Substitutions in a minibinder for TssE

The target is the type VI secretion system baseplate subunit TssE from Desulfobotulus.

Target sequence: MALFRKFSRAPGSLSEEQQEIKDIVEHLNAILNTKKHYGSPLGNLGMEDLSHYRSKAAIGNIIMEEIRYNIENFEPRLEIVSIEHLEKETPMHLFFRLSCRLLGRSQEMEVVFDSASSFFRLNQAGR

Starting binder sequence: SEEERREARRKMILYMDLFVYSARKFLRKLRRGEISPEEAEEFRSGLRYSLRMIIKYFRRWLEAA

Backbone model:
Amino acid sequence: MALFRKFSRAPGSLSEEQQEIKDIVEHLNAILNTKKHYGSPLGNLGMEDLSHYRSKAAIGNIIMEEIRYNIENFEPRLEIVSIEHLEKETPMHLFFRLSCRLLGRSQEMEVVFDSASSFFRLNQAGR
Amino acid sequence: SEEERREARRKMILYMDLFVYSARKFLRKLRRGEISPEEAEEFRSGLRYSLRMIIKYFRRWLEAA
């Protein structure tokens, strides 16, 4: 029964599920950050003031759609359940929780958008 | 090592699958005329990344021999 798993569980090594999650996180971080040049709404944010509530909510919606778009077109292993914009008192960052399924199992990822650099950081939740 | 070669092969296949998936979506949008120049650049960028990863892991697969 476990014959095909003798190399997947070396001490200190990642499980197959955790390796797949690591691959996905690596991929999403790469693709979310490669698209700065061509009229992307996110490419024009710069060092903008995020404390203006109307602007922050509008920017949050754009970011959620960008995340959804990239997953749908470039990361088909994930099934998106929801993307939530998390309210936090930070002038330079927007926070999101991505709830998804990977092979039928629930996964949560945290996404931080740094408005100063227009850069995404996506990590498995709790990281 | 054999483990490094196996991992390189796994990653190469992964990015080939991702490339094919996105390329098919791009082609469908092109055929339907349902794509702007801006969206076409998004696809070009994503496909370029997947291709770079395929080449990267192909080289590692060769070097692990």

All structures and binding effects here, however plausible, are computed rather than measured.

Does predicted binding survive Glu39→Lys + Gly46→Asn in the binder's second helix? Result: No, it weakens sharply. Glu39 hydrogen-bonds to and rests against the target's Tyr69, while Gly46 only grazes the target's Lys35 and Phe74. The variant has no reliable placement on the target. The charge reversal or the added polar bulk could be responsible, but the two are not separated. The starting design remains the current lead.

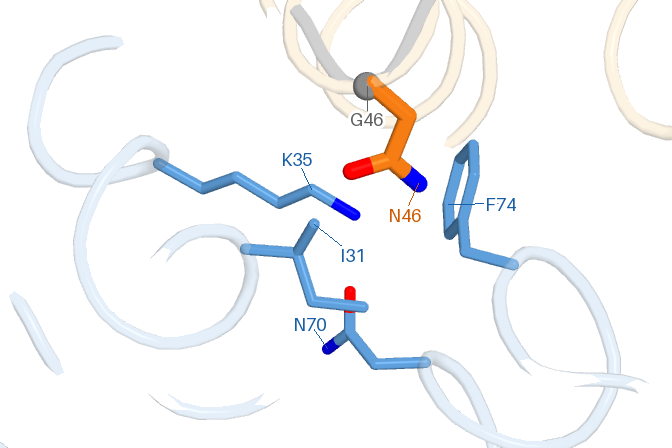
Gly46→Asn overlaid on the earlier pose near target Ile31, Lys35, Asn70 and Phe74, with the old side chain gray, the new one orange and the target's residues blue. In every panel, a dashed line is a polar contact in that particular model; the discussion ignores those that don't recur across predictions.

What impact does Leu14→Thr have on predicted binding strength? Result: It decreases greatly. Leu14, in the binder's first helix, lies against the target's Asp23, and with threonine no dependable complex emerges. The shorter side chain may fail to reach, and its branching near the backbone suits a helix less well.

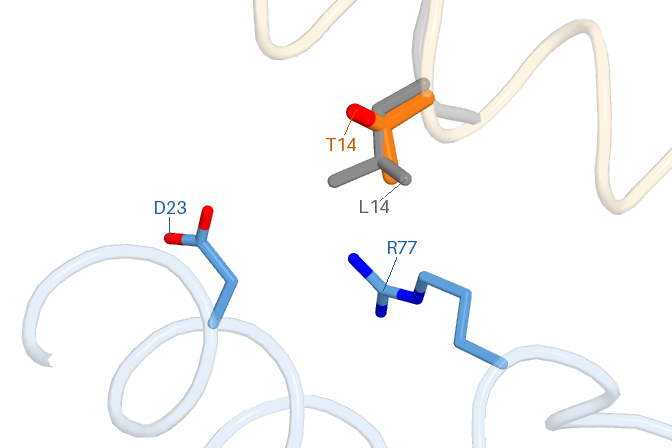
Leu14→Thr overlaid on the earlier pose, with target Asp23 and Arg77.

If the binder carried Ser22→Thr, would its modelled binding get stronger? Result: No, it would be much weaker. From the first helix, Ser22 hydrogen-bonds to the backbone of the target's Asn73 and touches Phe74. Threonine keeps a hydroxyl, yet the binding mode becomes uncertain, so its extra methyl may be hard to accommodate.

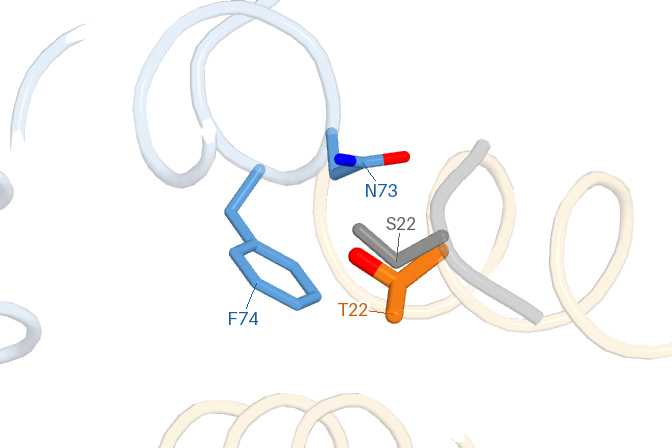
Ser22→Thr beside target Asn73 and Phe74.

Is predicted binding preserved with Leu14→Ser? Result: No, it falls steeply. Leucine's contact with the target's Asp23 again gives way to an unresolved complex. Serine is unbranched, so branching cannot explain both substitutions. Their shared loss of nonpolar bulk is the likelier cause.

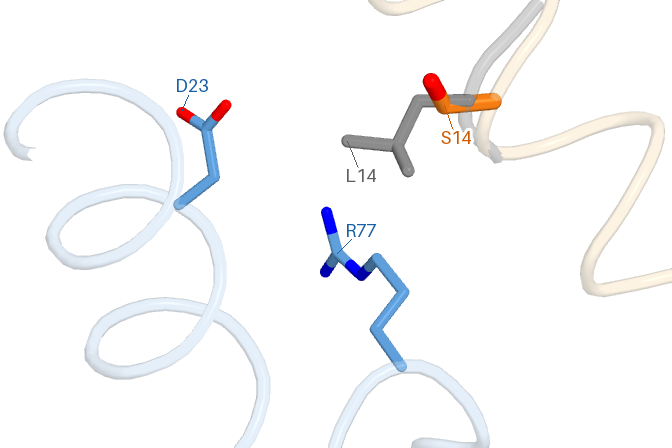
Leu14→Ser overlaid on the earlier pose, with target Asp23 and Arg77.

How does Arg44→Ile affect computed binding strength? Result: It drops a long way. Arg44, in the binder's second helix, has no lasting contact with the target, yet the variant cannot be placed with confidence. The contacts do not explain this.

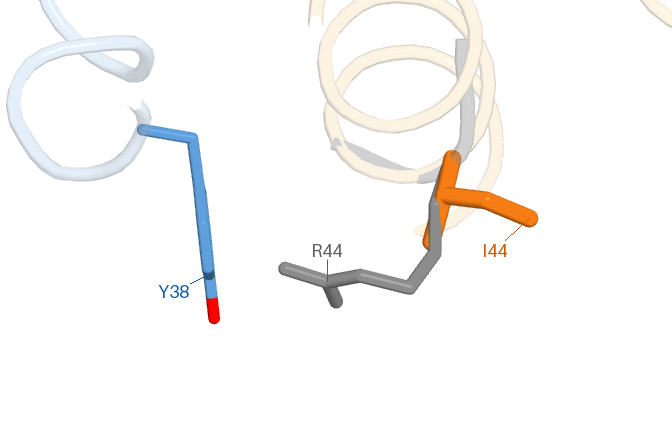
Arg44→Ile overlaid on the earlier pose, with target Tyr38.

Would Glu7→Thr be expected to tighten binding? Result: No, it is predicted to loosen it considerably. Glu7, early in the binder's first helix, only brushes the target's Gln19, and the threonine variant finds no convincing fit. So faint a contact hardly accounts for the loss, though threonine's weaker preference for helices may contribute.

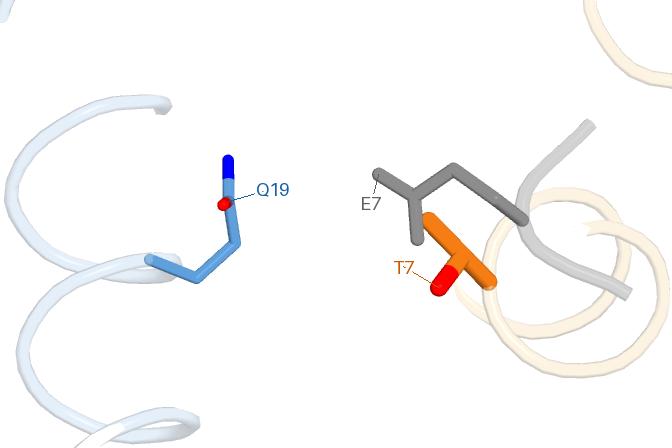
Glu7→Thr beside target Gln19.

Does modelled binding withstand Leu18→Asn? Result: No, it weakens severely. Leu18, in the first helix, nestles against the target's His27 and Pro76, whose rings offer surfaces that suit a nonpolar partner. Asparagine leaves the complex poorly defined, plausibly because its amide gives up water there without gaining good hydrogen bonds.

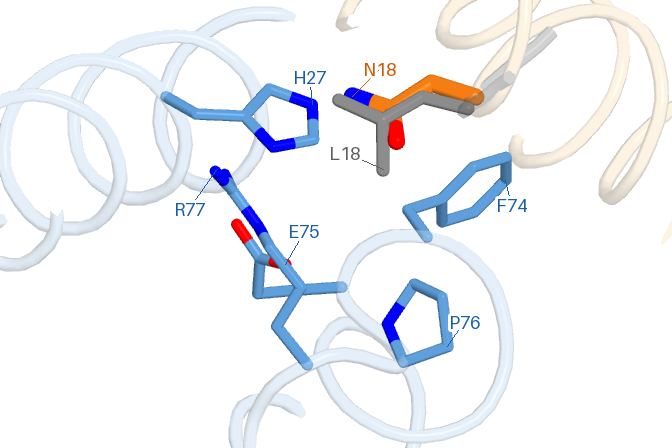
Leu18→Asn overlaid on the earlier pose, with target His27, Phe74, Pro76 and Arg77.

What does Arg10→His + Leu18→Glu do to predicted binding strength? Result: It decreases greatly. Arg10, in the binder's first helix, forms a salt bridge with the target's Asp23, and Leu18 covers His27 and Pro76. The variant has no trustworthy arrangement. Histidine is shorter than arginine and mostly neutral, while glutamate brings charge to a nonpolar contact, so either or both could be at fault.

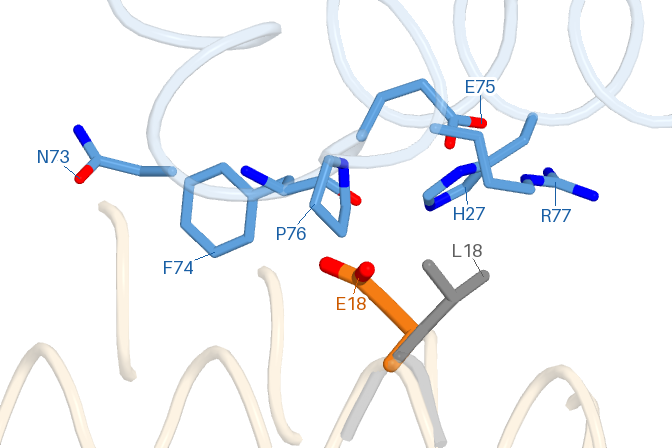
Leu18→Glu overlaid on the earlier pose, with target His27, Phe74, Pro76 and Arg77.

If the binder carried Glu41→Leu, would predicted binding get stronger? Result: No, it would weaken substantially. Glu41, in the second helix, leans on the target's Tyr38. Leucine might seem a natural neighbour for an aromatic ring, but the variant has no dependable placement. The old contact offers no clear reason.

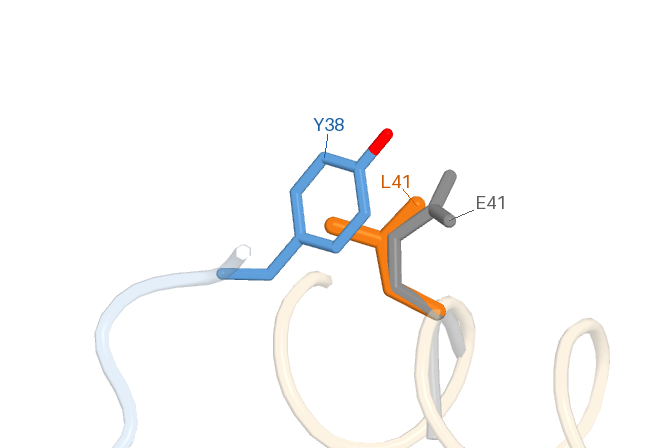
Glu41→Leu overlaid on the earlier pose, with target Tyr38.

Does computed binding survive Arg10→Val intact? Result: No, it is far weaker. Valine has neither the length nor the charge to replace arginine's salt bridge with the target's Asp23, and the binder's position becomes uncertain. This substitution stands alone, giving more direct evidence that a long, positive side chain matters here.

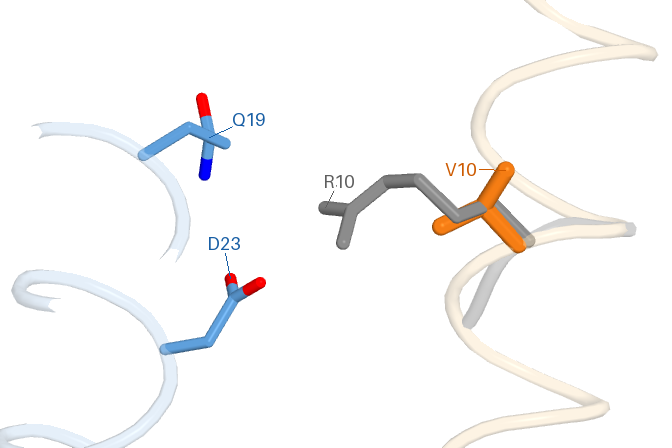
Arg10→Val overlaid on the earlier pose, with target Gln19 and Asp23.

What is the predicted impact of Arg44→Pro? Result: Binding strength decreases sharply. There is no stable target contact to lose, yet no reliable complex remains. Proline disrupts helices and isoleucine suits them less than arginine, so both results may reflect the binder's own structure, or simply the loss of charge.

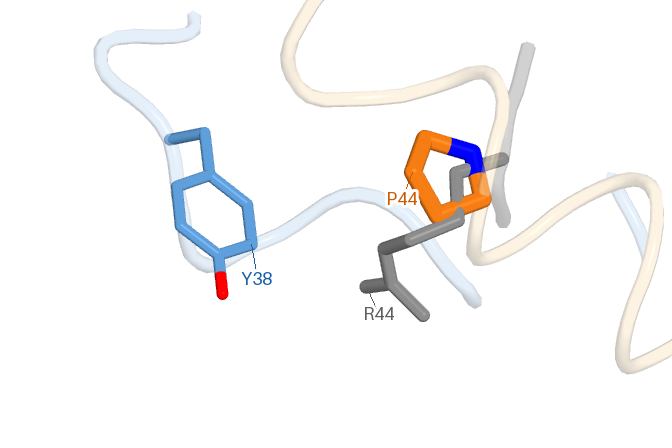
Arg44→Pro overlaid on the earlier pose, with target Tyr38.

Would Ser22→Ala strengthen modelled binding? Result: No, it would weaken it greatly. Alanine is small and favors helices, but it lacks the hydroxyl that reaches the backbone of the target's Asn73, and the binding mode is left unresolved. Together with threonine, this suggests that neither small size nor a hydroxyl is enough alone.

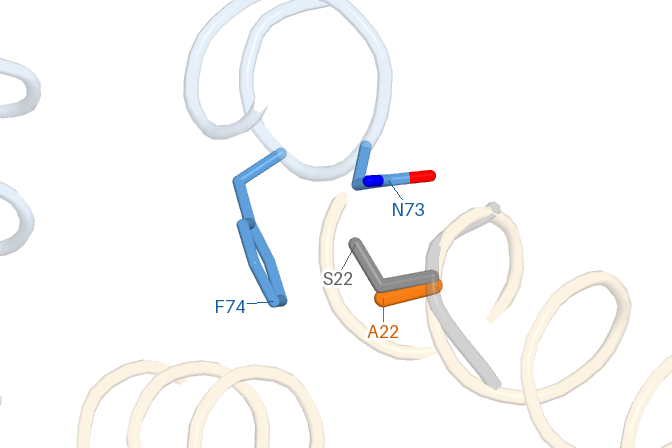
Ser22→Ala overlaid on the earlier pose, with target Asn73 and Phe74.

Does predicted binding hold up under Lys11→Leu? Result: No, it falls heavily. From the first helix, Lys11 makes salt bridges with the target's Asp23 and Glu26. Leucine cannot pair with these acids, which probably explains why the variant finds no convincing fit.

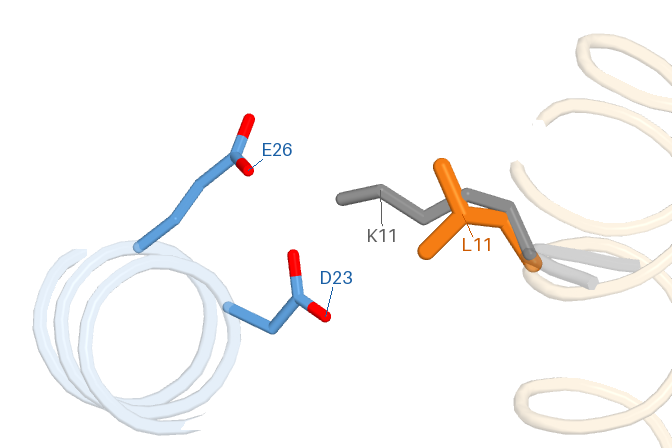
Lys11→Leu overlaid on the earlier pose, with target Asp23 and Glu26.

How does computed binding strength respond to Tyr21→Val? Result: It decreases by a large margin. Tyr21, in the first helix, hydrogen-bonds to the backbone of the target's Glu72 and lies across Asn73 and the loop residue Pro76. Valine yields no well-defined complex, presumably because it offers neither the broad ring nor the reach.

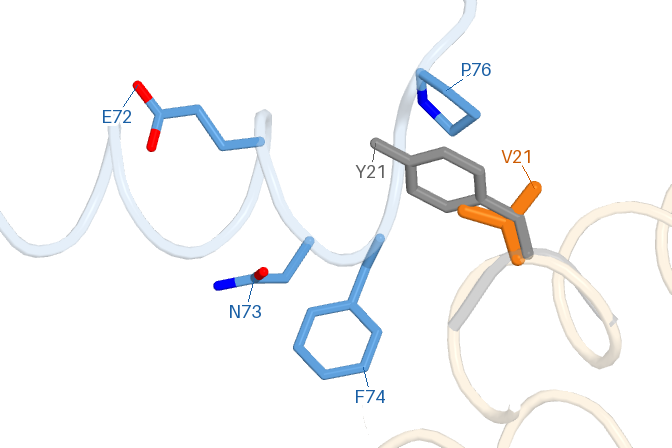
Tyr21→Val overlaid on the earlier pose, with target Glu72, Asn73, Phe74 and Pro76.

If the binder carried Ser22→Arg, would it be expected to bind more tightly? Result: No, it is predicted to bind far more weakly. A long, charged side chain replaces the serine tucked against the target's Asn73 and Phe74, and the placement becomes unreliable. Crowding is a plausible cause. Across the substitutions here, serine seems to offer the best match of size and polarity.

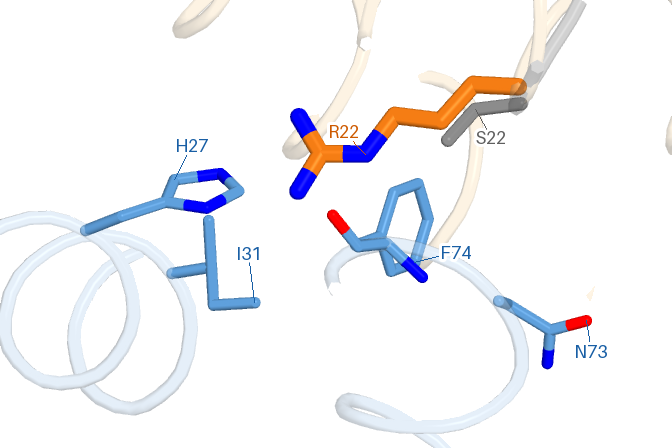
Ser22→Arg overlaid on the earlier pose, with target His27, Ile31, Asn73 and Phe74.

Does predicted binding survive Ile13→Leu intact? Result: Yes, and it improves. Neither side chain at this first-helix position keeps a contact with the target, so the interface does not explain the gain. Leucine generally favors helices more than isoleucine and may steady the binder's fold. This variant becomes the current lead.

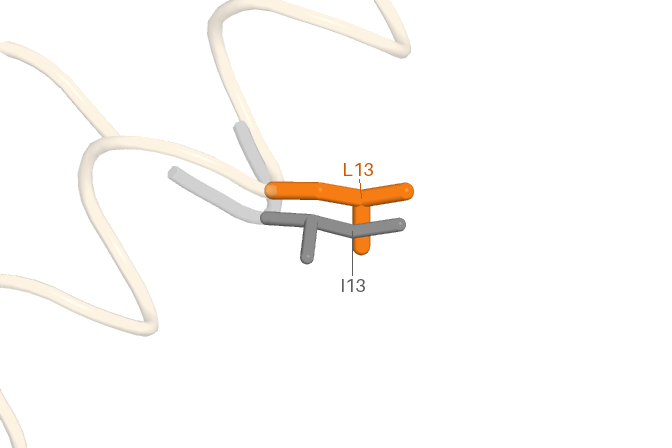
Ile13→Leu, with no target residue close enough to be drawn.

What impact does Gly46→Val have on the current lead's modelled binding strength? Result: It increases. Where glycine only skims the target's Lys35 and Phe74, valine presses against the Phe74 ring, probably filling spare room with nonpolar surface. There is a trade: the binder's Tyr21 loses its contact with the target's Asn73, and Ser22 loses both its hydrogen bond to that residue's backbone and its touch on Phe74. That bond is therefore dispensable in this setting. Val46 joins Leu13 in the current lead.

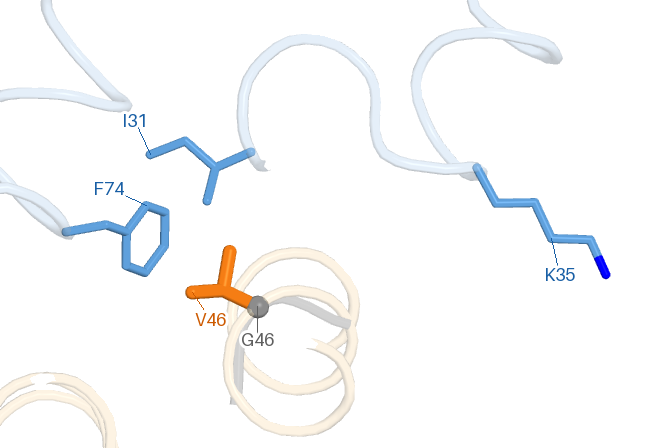
Gly46→Val beside target Ile31, Lys35 and Phe74.

If the binder also carried Glu42→Asp + Ser50→His, would its predicted binding get stronger? Result: Yes, it would. Both positions lie in the second helix. In the current lead, Glu42 sits near the like charge of the target's Glu66, whereas the shorter Asp42 avoids it, resting against the target's Lys35 and forming a salt bridge. Ser50 has no lasting target contact, but His50 reaches far enough to hydrogen-bond to the target's His27. Meanwhile the binder's Leu18 slips off the target's Pro76. Either substitution could supply the gain, and both are carried into the current lead.

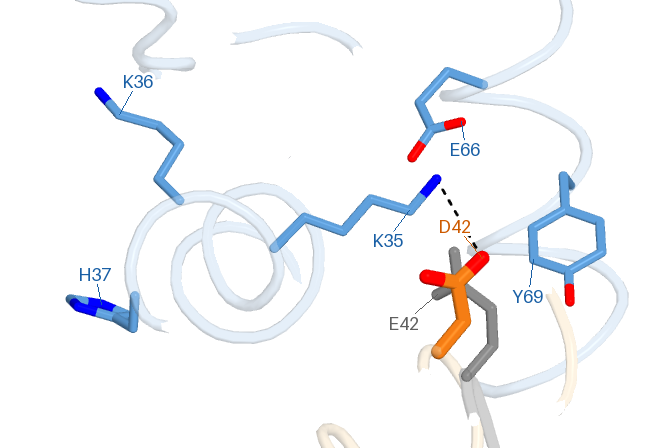
Glu42→Asp beside target Lys35, Lys36, His37, Glu66 and Tyr69.

Does computed binding withstand Val46→Leu? Result: No, it weakens sharply. In the current lead, Val46 fits against the target's Ile31 and Phe74. Leucine keeps those contacts and adds Lys35, so lost contacts at this position are not the explanation. The site may have room for a compact side chain but be strained by a longer one. Valine stays.

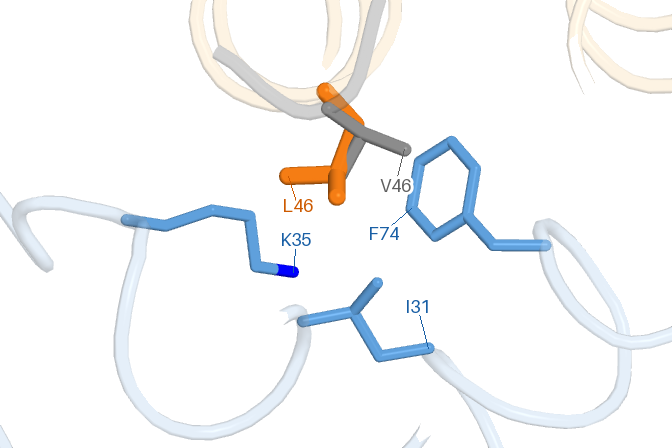
Val46→Leu beside target Ile31, Lys35 and Phe74.

The best design overall carries Ile13→Leu + Glu42→Asp + Gly46→Val + Ser50→His. It is predicted to bind far better than the starting design, with a confidently modelled interface.

Final binder sequence: SEEERREARRKMLLYMDLFVYSARKFLRKLRRGEISPEEAEDFRSVLRYHLRMIIKYFRRWLEAA

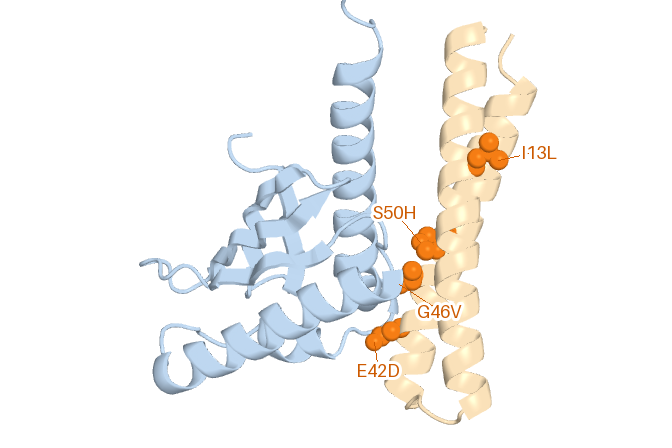
The whole final complex, with the target pale blue, the binder pale orange and the side chains that differ from the start as orange spheres.

What, then, does this target want from a binder? On the first helix, the predictions favor long, positive side chains at positions 10 and 11, where arginine pairs with the target's Asp23 and lysine with Asp23 and Glu26. They favor leucines at 14 and 18 against the target's Asp23 and His27, a broad tyrosine at 21 against Pro76, and serine at 22, which touches Phe74 again in the final design. The binder's Lys25, never varied, hydrogen-bonds to the backbone of the target's Glu72.

On the second helix, they favor a compact nonpolar side chain at 46 against the target's Ile31 and Phe74. Asp42 facing the target's Lys35 and His50 facing His27 are favored as a pair. The binder's Glu39, Phe43 and Tyr49 also carry the interface, meeting the target's Tyr69, Asn73 with Phe74, and Ala30 respectively, though none is tested alone.

The predictions argue against removing the positive charges at binder positions 10 and 11, putting small or polar residues at 14 and 18, shrinking Tyr21, replacing Ser22, or enlarging Val46 to leucine. They also favor leucine at 13 and keeping Glu7, Glu41 and Arg44, for reasons the contacts leave open: a residue that makes little or no contact is not necessarily free to change.